Client: The target is a cupin domain-containing protein.

Target sequence: MSTNLRDYITSSELEDWKPLIEDGINTHGIFVKVLRYDNAIKRAVTFLLKFEAGASYPYHNHPAGEEAFVMDGEVYFNEQKLRKGDYLYTPPTFKHSVKTDTGCVILFIVPQEVEIL

Starting nanobody: QVQLVETGGGLVQAGGSLRLSCVASGGISSDYVMGWFRQAPGKERDFVAGITLSDSNTYYQDSVKGRFTISRDNAKNTVYLQMNSLKPEDTAVYYCKAGRGWSWLFFSGEDVWGRGTLVTVSS

Structure prediction before any mutation:
């Protein structure tokens, strides 16, 4: 394991936004930057999502919970409006959808795959 | 096992067009994403375009939007990349990829790659 701190730094400004792609759901207008990929479990665990105005993500569950921090803009988790600086933890089995009228950027930490409902 | 074979690469002048094909064999699951990555000399492989197999939603890297079109032919288990208005910057080996879901962009051991087809765009 490296002792060089730079090996653990990711500069999101140097990353390109890539479209979020999930079969069976419409993810148009949602883009991802991965901050931490876990090679042991082969998953992106920490990432940014950018939602363009009007984008949404359907009703779903996170079996190991989800942490979200609103970095920019405004967003609804279910009926609750969050804005820049708001933090949300949803415990396992707490189901929600995500939508924005005006666009947003959100930091997510998601330890397991999402379950679409 | 799923196998992917790309065809359609070649040499083309800037402003020209090419159509790449990716033929899948061995039984593609209907919940896969298929699409194209490219690798320019000295660069990492980068996403180009993807299509979801269950509902045919299409996705593009910003640099190719409006110039490239991804499509599929269910009857032939084939995915196409129509590349128009080609630029020298599009020169790369183009790889077809098949894999599941949202993690498809992030290279897993479960994903399937083709061997690649070279596209060279001369100025």
């Amino acid at each position: 394991m490296s002792t060089n701190l730079r090996d653990y730094i990711t500069s999101s400004e140097l990353e390109d936004w890539k479209p979020l792609i999930e079969d069976g759901i419409n993810t148009h207008g949602i883009f991802v930057k991965v901050l931490r990929y876990d090679n042991a479990i082969k998953r992106a665990v920490t990432f940014l999502l950018k939602f363009e105005a009007g984008a949404s993500y359907p009703y779903h569950n996170h079996p190991a919970g989800e942490e979200a921090f609103v970095m920019d803009g405004e967003v609804y988790f279910n009926e609750q409006k969050l804005r820049k600086g708001d933090y949300l933890y949803t415990p396992p089995t707490f189901k929600h959808s995500v939508k924005t009228d005006t666009g947003c950027v959100i930091l997510f930490i998601v330890p397991q795959e999402v379950e679409i409902l | 096992q799923v196998q992917l074979v790309e065809t359609g690469g070649g040499l083309v002048q800037a402003g020209g067009s090419l159509r790449l094909s990716c033929v899948a064999s061995g039984g593609i699951s209907s919940d896969y994403v298929m699409g194209w990555f490219r690798q320019a000399p000295g660069k990492e492989r980068d996403f180009v375009a993807g299509i979801t197999l269950s509902d045919s939603n299409t996705y593009y890297q910003d640099s190719v939007k409006g110039r490239f079109t991804i499509s599929r032919d269910n009857a032939k288990n084939t995915v196409y990349l129509q590349m128009n208005s080609l630029k020298p910057e599009d020169t790369a080996v183009y790889y077809c990829k098949a894999g599941r879901g949202w993690s498809w962009l992030f290279f897993s051991g479960e994903d399937v790659w083709g061997r690649g087809t070279l596209v060279t765009v001369s100025s």

Consultant: Every structure and binding outcome here is a computational prediction, and none comes from an assay.

Client: Numbering sequentially along each chain, imagine a design differing from the start, our first reference, only by N57M, Y59L and W102F. In CDR2, N57 rests on target H28, while Y59 contacts P19, I21 and H28 and hydrogen-bonds to T27. In CDR3, W102 meets target L20, E22, V32, A44 and F47. How does affinity compare?

Consultant: Predicted affinity is lower. No reliable pose emerges, so the new contacts are unknown, and no single substitution can take the blame.

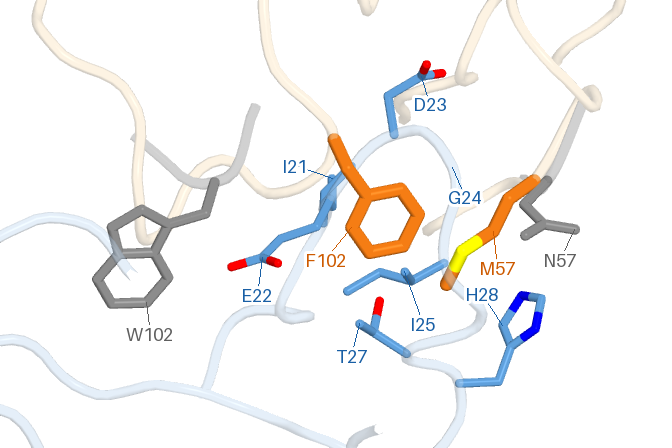
W102F and N57M are overlaid on the reference pose near target I21, E22 and H28, with old side chains gray, new ones orange and target residues blue. Dashes in these pictures mark polar contacts in a single prediction; the discussion ignores those that don't recur across predictions.

Client: In which direction does Y59H alone push binding? It replaces the tyrosine touching target P19, I21, T27 and H28.

Consultant: Downward, in the prediction, with no dependable pose. Histidine is also aromatic and polar, but may be too short to combine tyrosine's packing with its hydrogen bond.

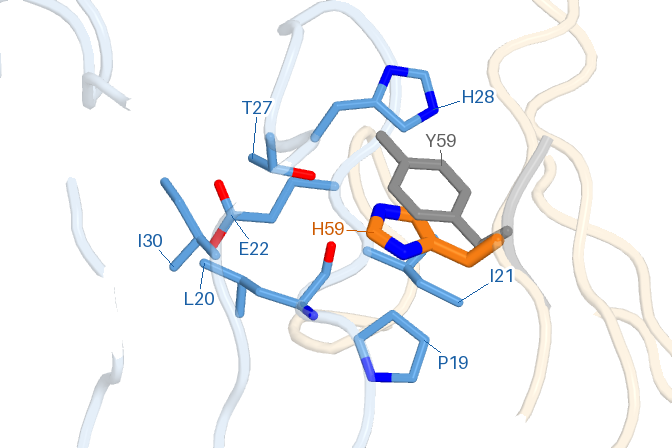
Y59H is overlaid on the reference pose near target P19, I21, T27 and H28.

Client: Any binding benefit from D31E with Y59I? D31, in CDR1, only grazes target D23, while Y59 has those same contacts.

Consultant: None, the pair is a predicted liability. Its placement is uncertain. Losing the tyrosine is a plausible cause, though D31E could contribute.

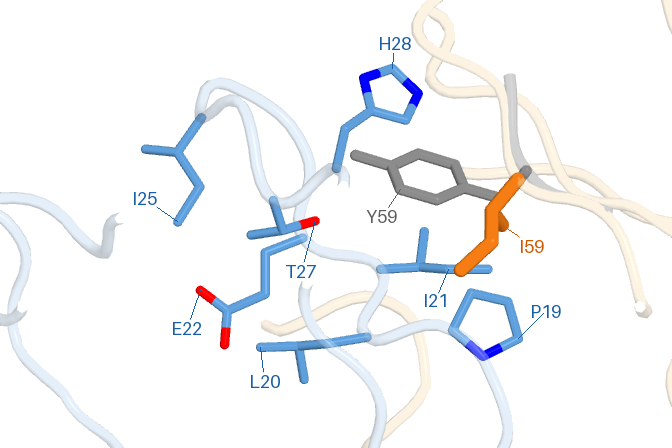
Y59I is overlaid on the reference pose beside target P19, I21, T27 and H28.

Client: Would N57I, L105N and F106Y disrupt binding? N57 contacts target H28. In CDR3, L105 brushes target K18, P19, I21 and V32, and F106 lies against V34 and A44.

Consultant: Yes, predicted binding suffers, and no clear pose forms. Adding polar groups beside a largely nonpolar patch may be costly, but the three effects cannot be separated.

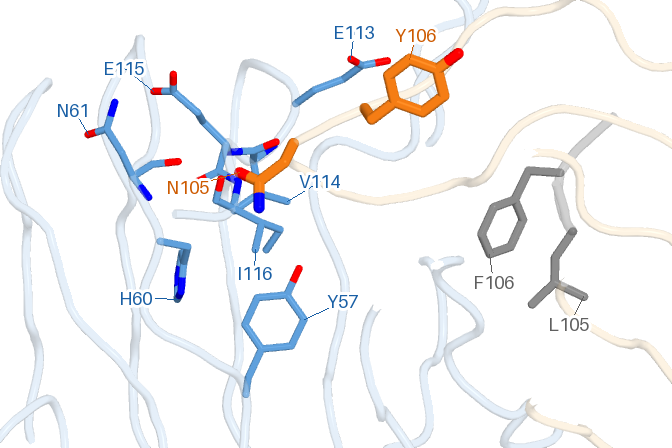
L105N and F106Y are overlaid on the reference pose, with target Y57, H60, E113 and V114 drawn.

Client: T52, in CDR2, sits against target D23. Is T52R better, worse or the same as the reference?

Consultant: Worse, as modelled, with no trustworthy pose. Arginine could in principle pair with aspartate, so I suspect it is too bulky for the space threonine occupies.

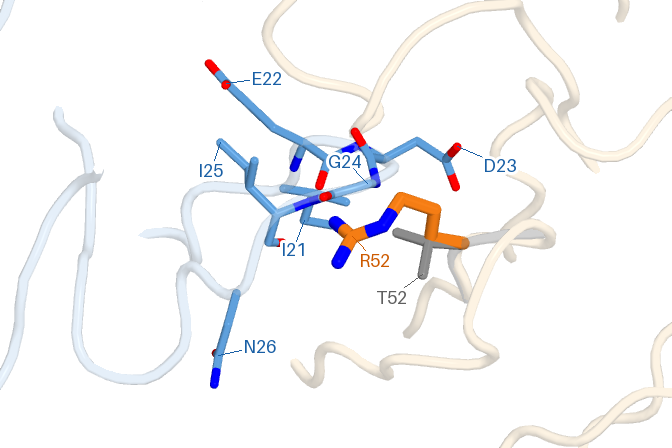
T52R is overlaid on the reference pose near target I21, E22 and D23.

Client: Imagine the reference with S30Y, D31N and F106V. Both CDR1 residues skim target D23, and F106 contacts V34 and A44. How does affinity compare?

Consultant: Lower affinity is expected. Valine may cover less of the nonpolar surface than phenylalanine, but without a settled pose, the contacts cannot explain the result.

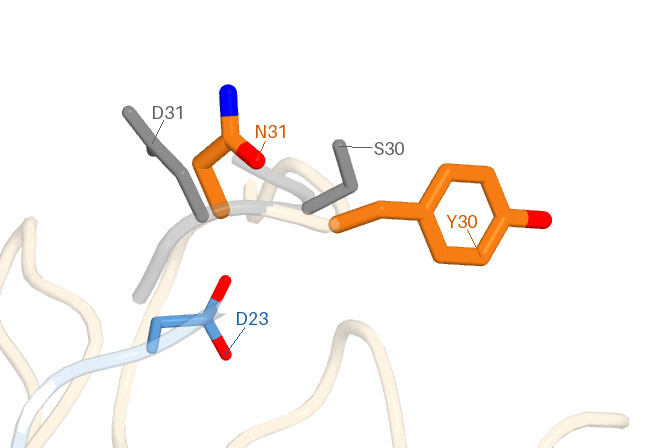
S30Y and D31N are overlaid on the reference pose near target D23.

Client: Which way do F107D and G109S, both in CDR3, push binding? F107 hardly reaches target Y37, and G109 has no consistent contact.

Consultant: Upward, by prediction, so both carry forward into a new reference. D107 makes a backbone-mediated hydrogen bond with target E113, and S109 brushes K42. The pose shifts: binder Y59 gains a bond to the T27 backbone but leaves P19, S103 meets L20, W102 trades E22 for I21, and N57 leaves H28. Replacing an underused hydrophobic ring may help, as may the rearrangement, but neither substitution earns sole credit.

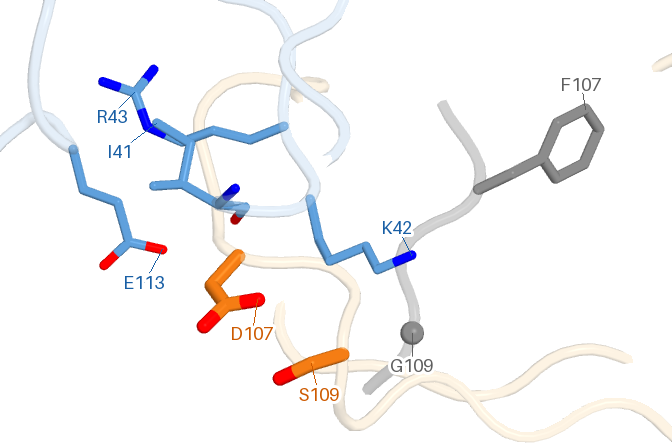
F107D and G109S appear near target K42, R43 and E113, with the old binder overlaid on the new pose.

Client: Any benefit from W102Y with S108W? W102 now lies against target I21, and their backbones hydrogen-bond. S108, also in CDR3, bonds to target Y37 and the K42 backbone.

Consultant: None, they are computed to hurt, and the pose is unresolved. Tryptophan may crowd a site suited to serine's small hydroxyl, although W102Y could also matter.

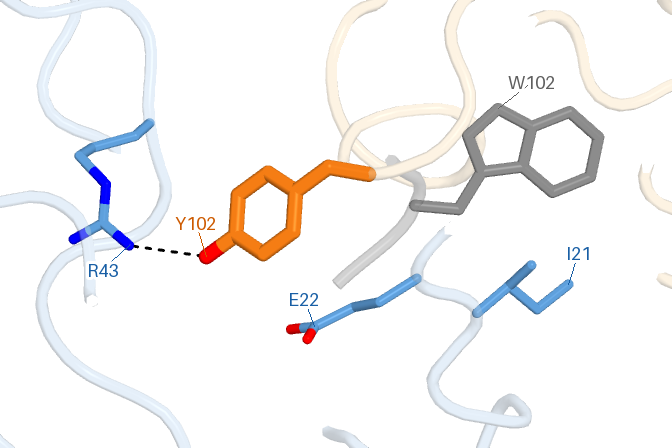
W102Y is shown with target I21, E22 and R43.

Client: Would L53Y and D107T disrupt binding? L53, in CDR2, has a backbone-mediated hydrogen bond with target D23, as D107 does with E113.

Consultant: No, predicted binding looks about the same, and the reference stays. Y53 keeps the D23 bond, perhaps because backbone bonding depends little on the side chain, while T107 bonds to target Y37 instead. As the pose shifts, binder W104 gains I21 and L105 gains K18, while S103 loses L20 and E22. These changes may cancel out.

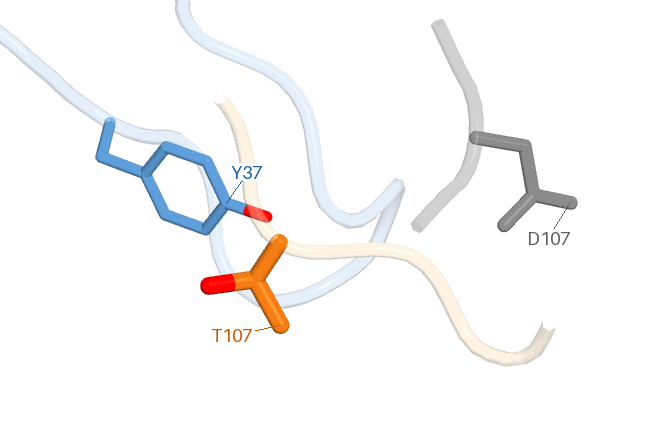
D107T appears beside target Y37, with the old binder overlaid on the new pose.

Client: N57 now only grazes target I25 and N26. Is N57L better, worse or the same?

Consultant: Better, in the prediction, and it joins the reference. L57 settles against target N26, suggesting that leucine turns a marginal contact into useful packing. Methionine and isoleucine here come with other substitutions and an earlier reference, so those designs do not show that this position dislikes nonpolar residues.

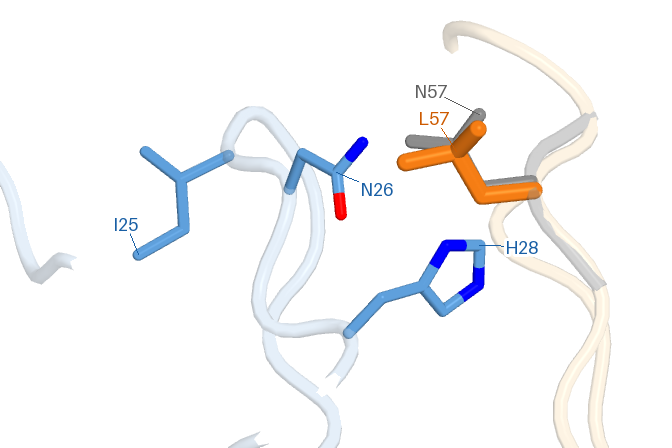
N57L is shown with target I25, N26 and H28.

Client: Imagine adding Y59L, S103Y and L105H. Y59 now contacts target P19, I21 and H28 and bonds to T27's side chain and backbone. S103 touches target L20, and L105 touches target F47. How does affinity compare?

Consultant: Predicted affinity is far lower, with no convincing pose. Leucine cannot reproduce tyrosine's side-chain hydrogen bonds, though the CDR3 substitutions may add to the loss.

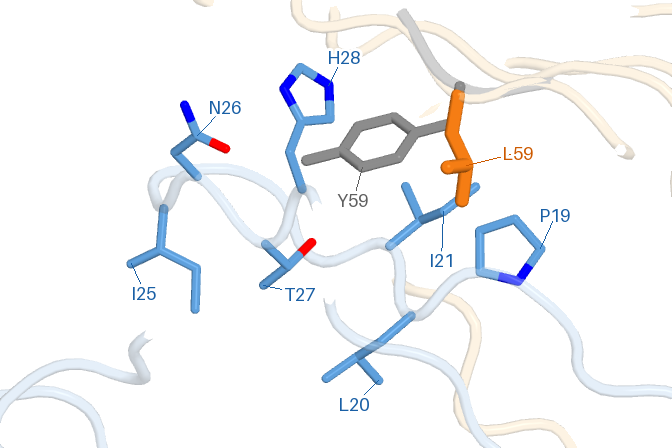
Y59L is overlaid on the reference pose near target P19, I21, T27 and H28.

Client: In which direction does Y59I alone push binding, given that tyrosine's packing and its bonds to target T27?

Consultant: Sharply downward, as computed, and the binder has no reliable placement. Here the loss belongs to one substitution. Together with Y59H, it suggests that neither hydrophobic bulk nor a smaller polar ring replaces tyosine's combination of ring and hydroxyl.

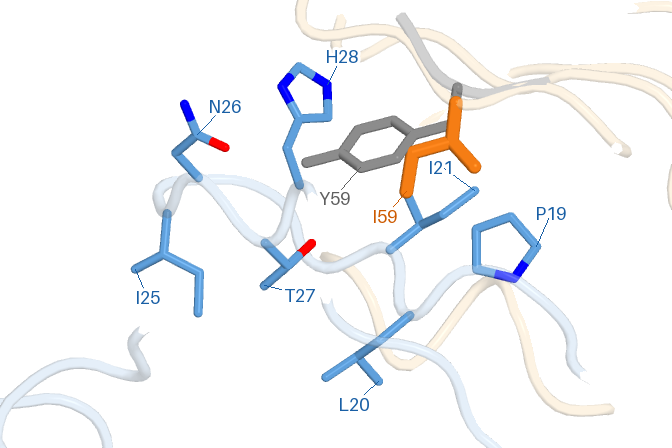
Y59I is overlaid on the reference pose among target P19, I21, N26, T27 and H28.

Client: Any benefit from W102M, S103I and L105V? W102 has its packing and backbone bond with target I21, S103 meets L20, and L105 meets target F47.

Consultant: Yes, a large predicted benefit, and all three enter the reference. M102 contacts target E22 and F47, I103 nestles against L20, V32 and F47, and V105 meets K18 and I21. Binder D107 and S109 gain hydrogen bonds to the backbones of target A44 and K42, respectively. Redistributing nonpolar bulk along the loop probably improves its fit to this hydrophobic patch, but the credit belongs to the set.

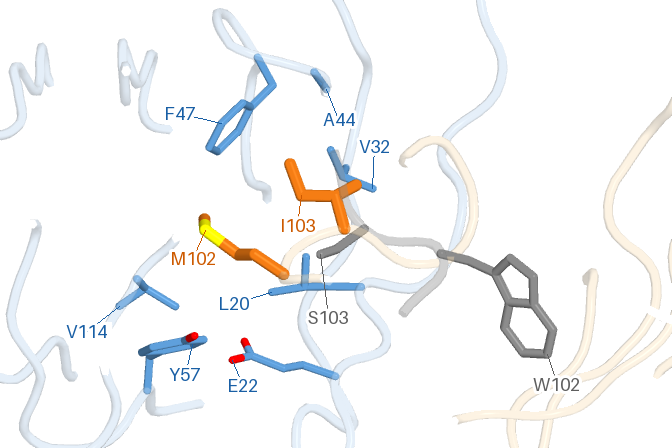
W102M and S103I appear near target L20, E22, V32 and F47, with the old binder overlaid on the new pose.

Client: Would T58D and F106Y disrupt binding? T58, in CDR2, has a backbone-mediated hydrogen bond with target H28, and F106 now rests on K18, V32 and V34.

Consultant: Yes, severe disruption is predicted. D58 keeps the H28 bond, but Y106 lies against target Y37 instead. The pose shifts, binder F47 loses target I21, and binder D46 approaches the like-charged target D16. The added hydroxyl may suit the valine patch poorly, though the new charge at 58 could also hurt.

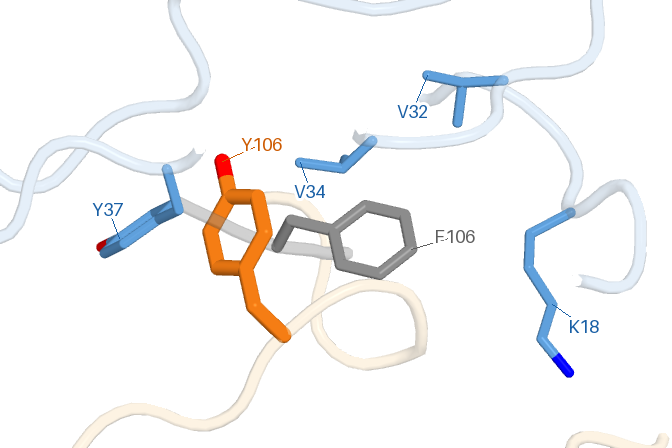
F106Y is shown with target K18, V32, V34 and Y37.

Client: Is a design with T52Y, S54R and S108F better, worse or the same? T52 touches target D23, its CDR2 neighbor S54 hydrogen-bonds to D23, and S108 bonds to Y37 and K42.

Consultant: Far worse, by prediction, with no credible pose. Each substitution puts a large side chain in place of a small hydroxyl-bearing one, so crowding and lost hydrogen bonds are both plausible.

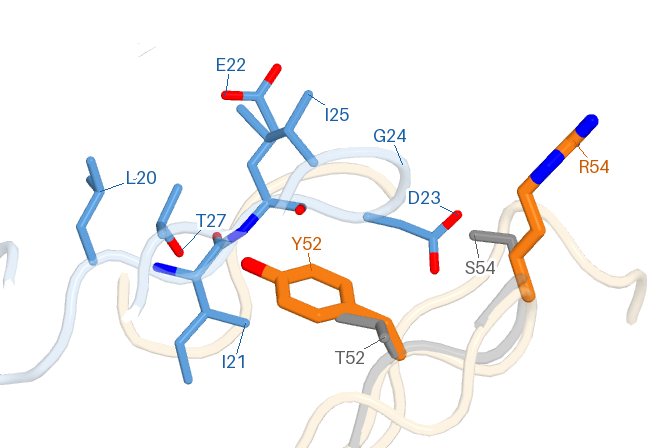
S54R and T52Y are overlaid on the reference pose near target E22, D23 and G24.

Client: Imagine the reference with T58R, F106I and S109N. T58 bonds to target H28, F106 covers K18, V32 and V34, and S109 lies against K42, sharing a backbone bond. How does affinity compare?

Consultant: Modelled affinity is much lower. R58 keeps the H28 bond, but I106 moves to target Y37, N109 makes no lasting contact, and binder D107 loses R43 and A44. This stretch of CDR3 seems to loosen, though no one substitution is isolated as the cause.

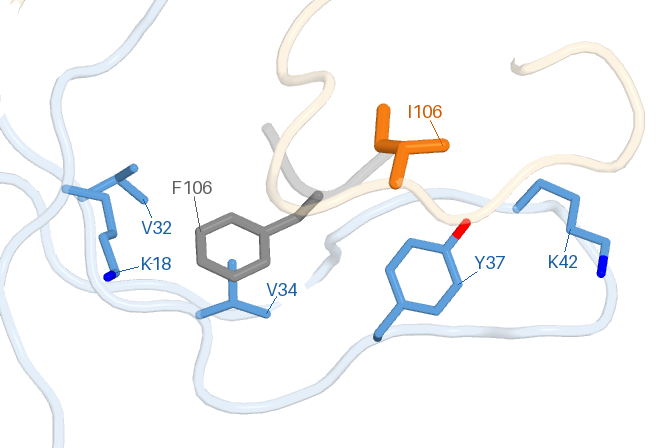
F106I is shown with target K18, V32, V34, Y37 and K42.

Client: Which design is best overall?

Consultant: The one carrying N57L, W102M, S103I, L105V, F107D and G109S. Its predicted binding is far better than the start's, and its interface is modelled with confidence.

Final sequence: QVQLVETGGGLVQAGGSLRLSCVASGGISSDYVMGWFRQAPGKERDFVAGITLSDSLTYYQDSVKGRFTISRDNAKNTVYLQMNSLKPEDTAVYYCKAGRGMIWVFDSSEDVWGRGTLVTVSS

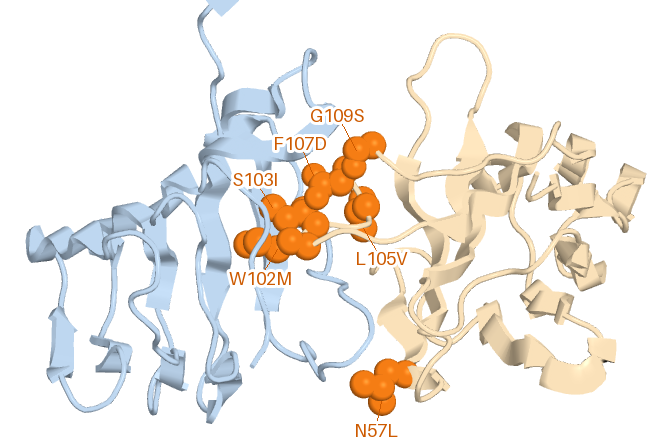
The whole final complex shows the target in pale blue and the binder in pale orange, with side chains that differ from the start as orange spheres.

Client: What does this target want from a binder?

Consultant: In CDR2, the predictions favor tyrosine at 59, with its ring against target P19, I21 and H28 and its hydrogen bonds to T27. They also favor leucine at 57 beside target N26, and keeping small, polar T52 and S54 beside D23.

In CDR3, they favor a nonpolar run of M102, I103, W104, V105 and F106 over target L20, I21, V32, V34 and F47. Small, polar D107, S108 and S109 follow, hydrogen-bonding to target Y37 and the backbones of K42 and A44.

The clearest things to avoid are histidine or isoleucine at binder position 59 and arginine at 52. With less certainty, because those substitutions come in groups, the predictions also discourage replacing F106 or putting bulky side chains at 54 and 108.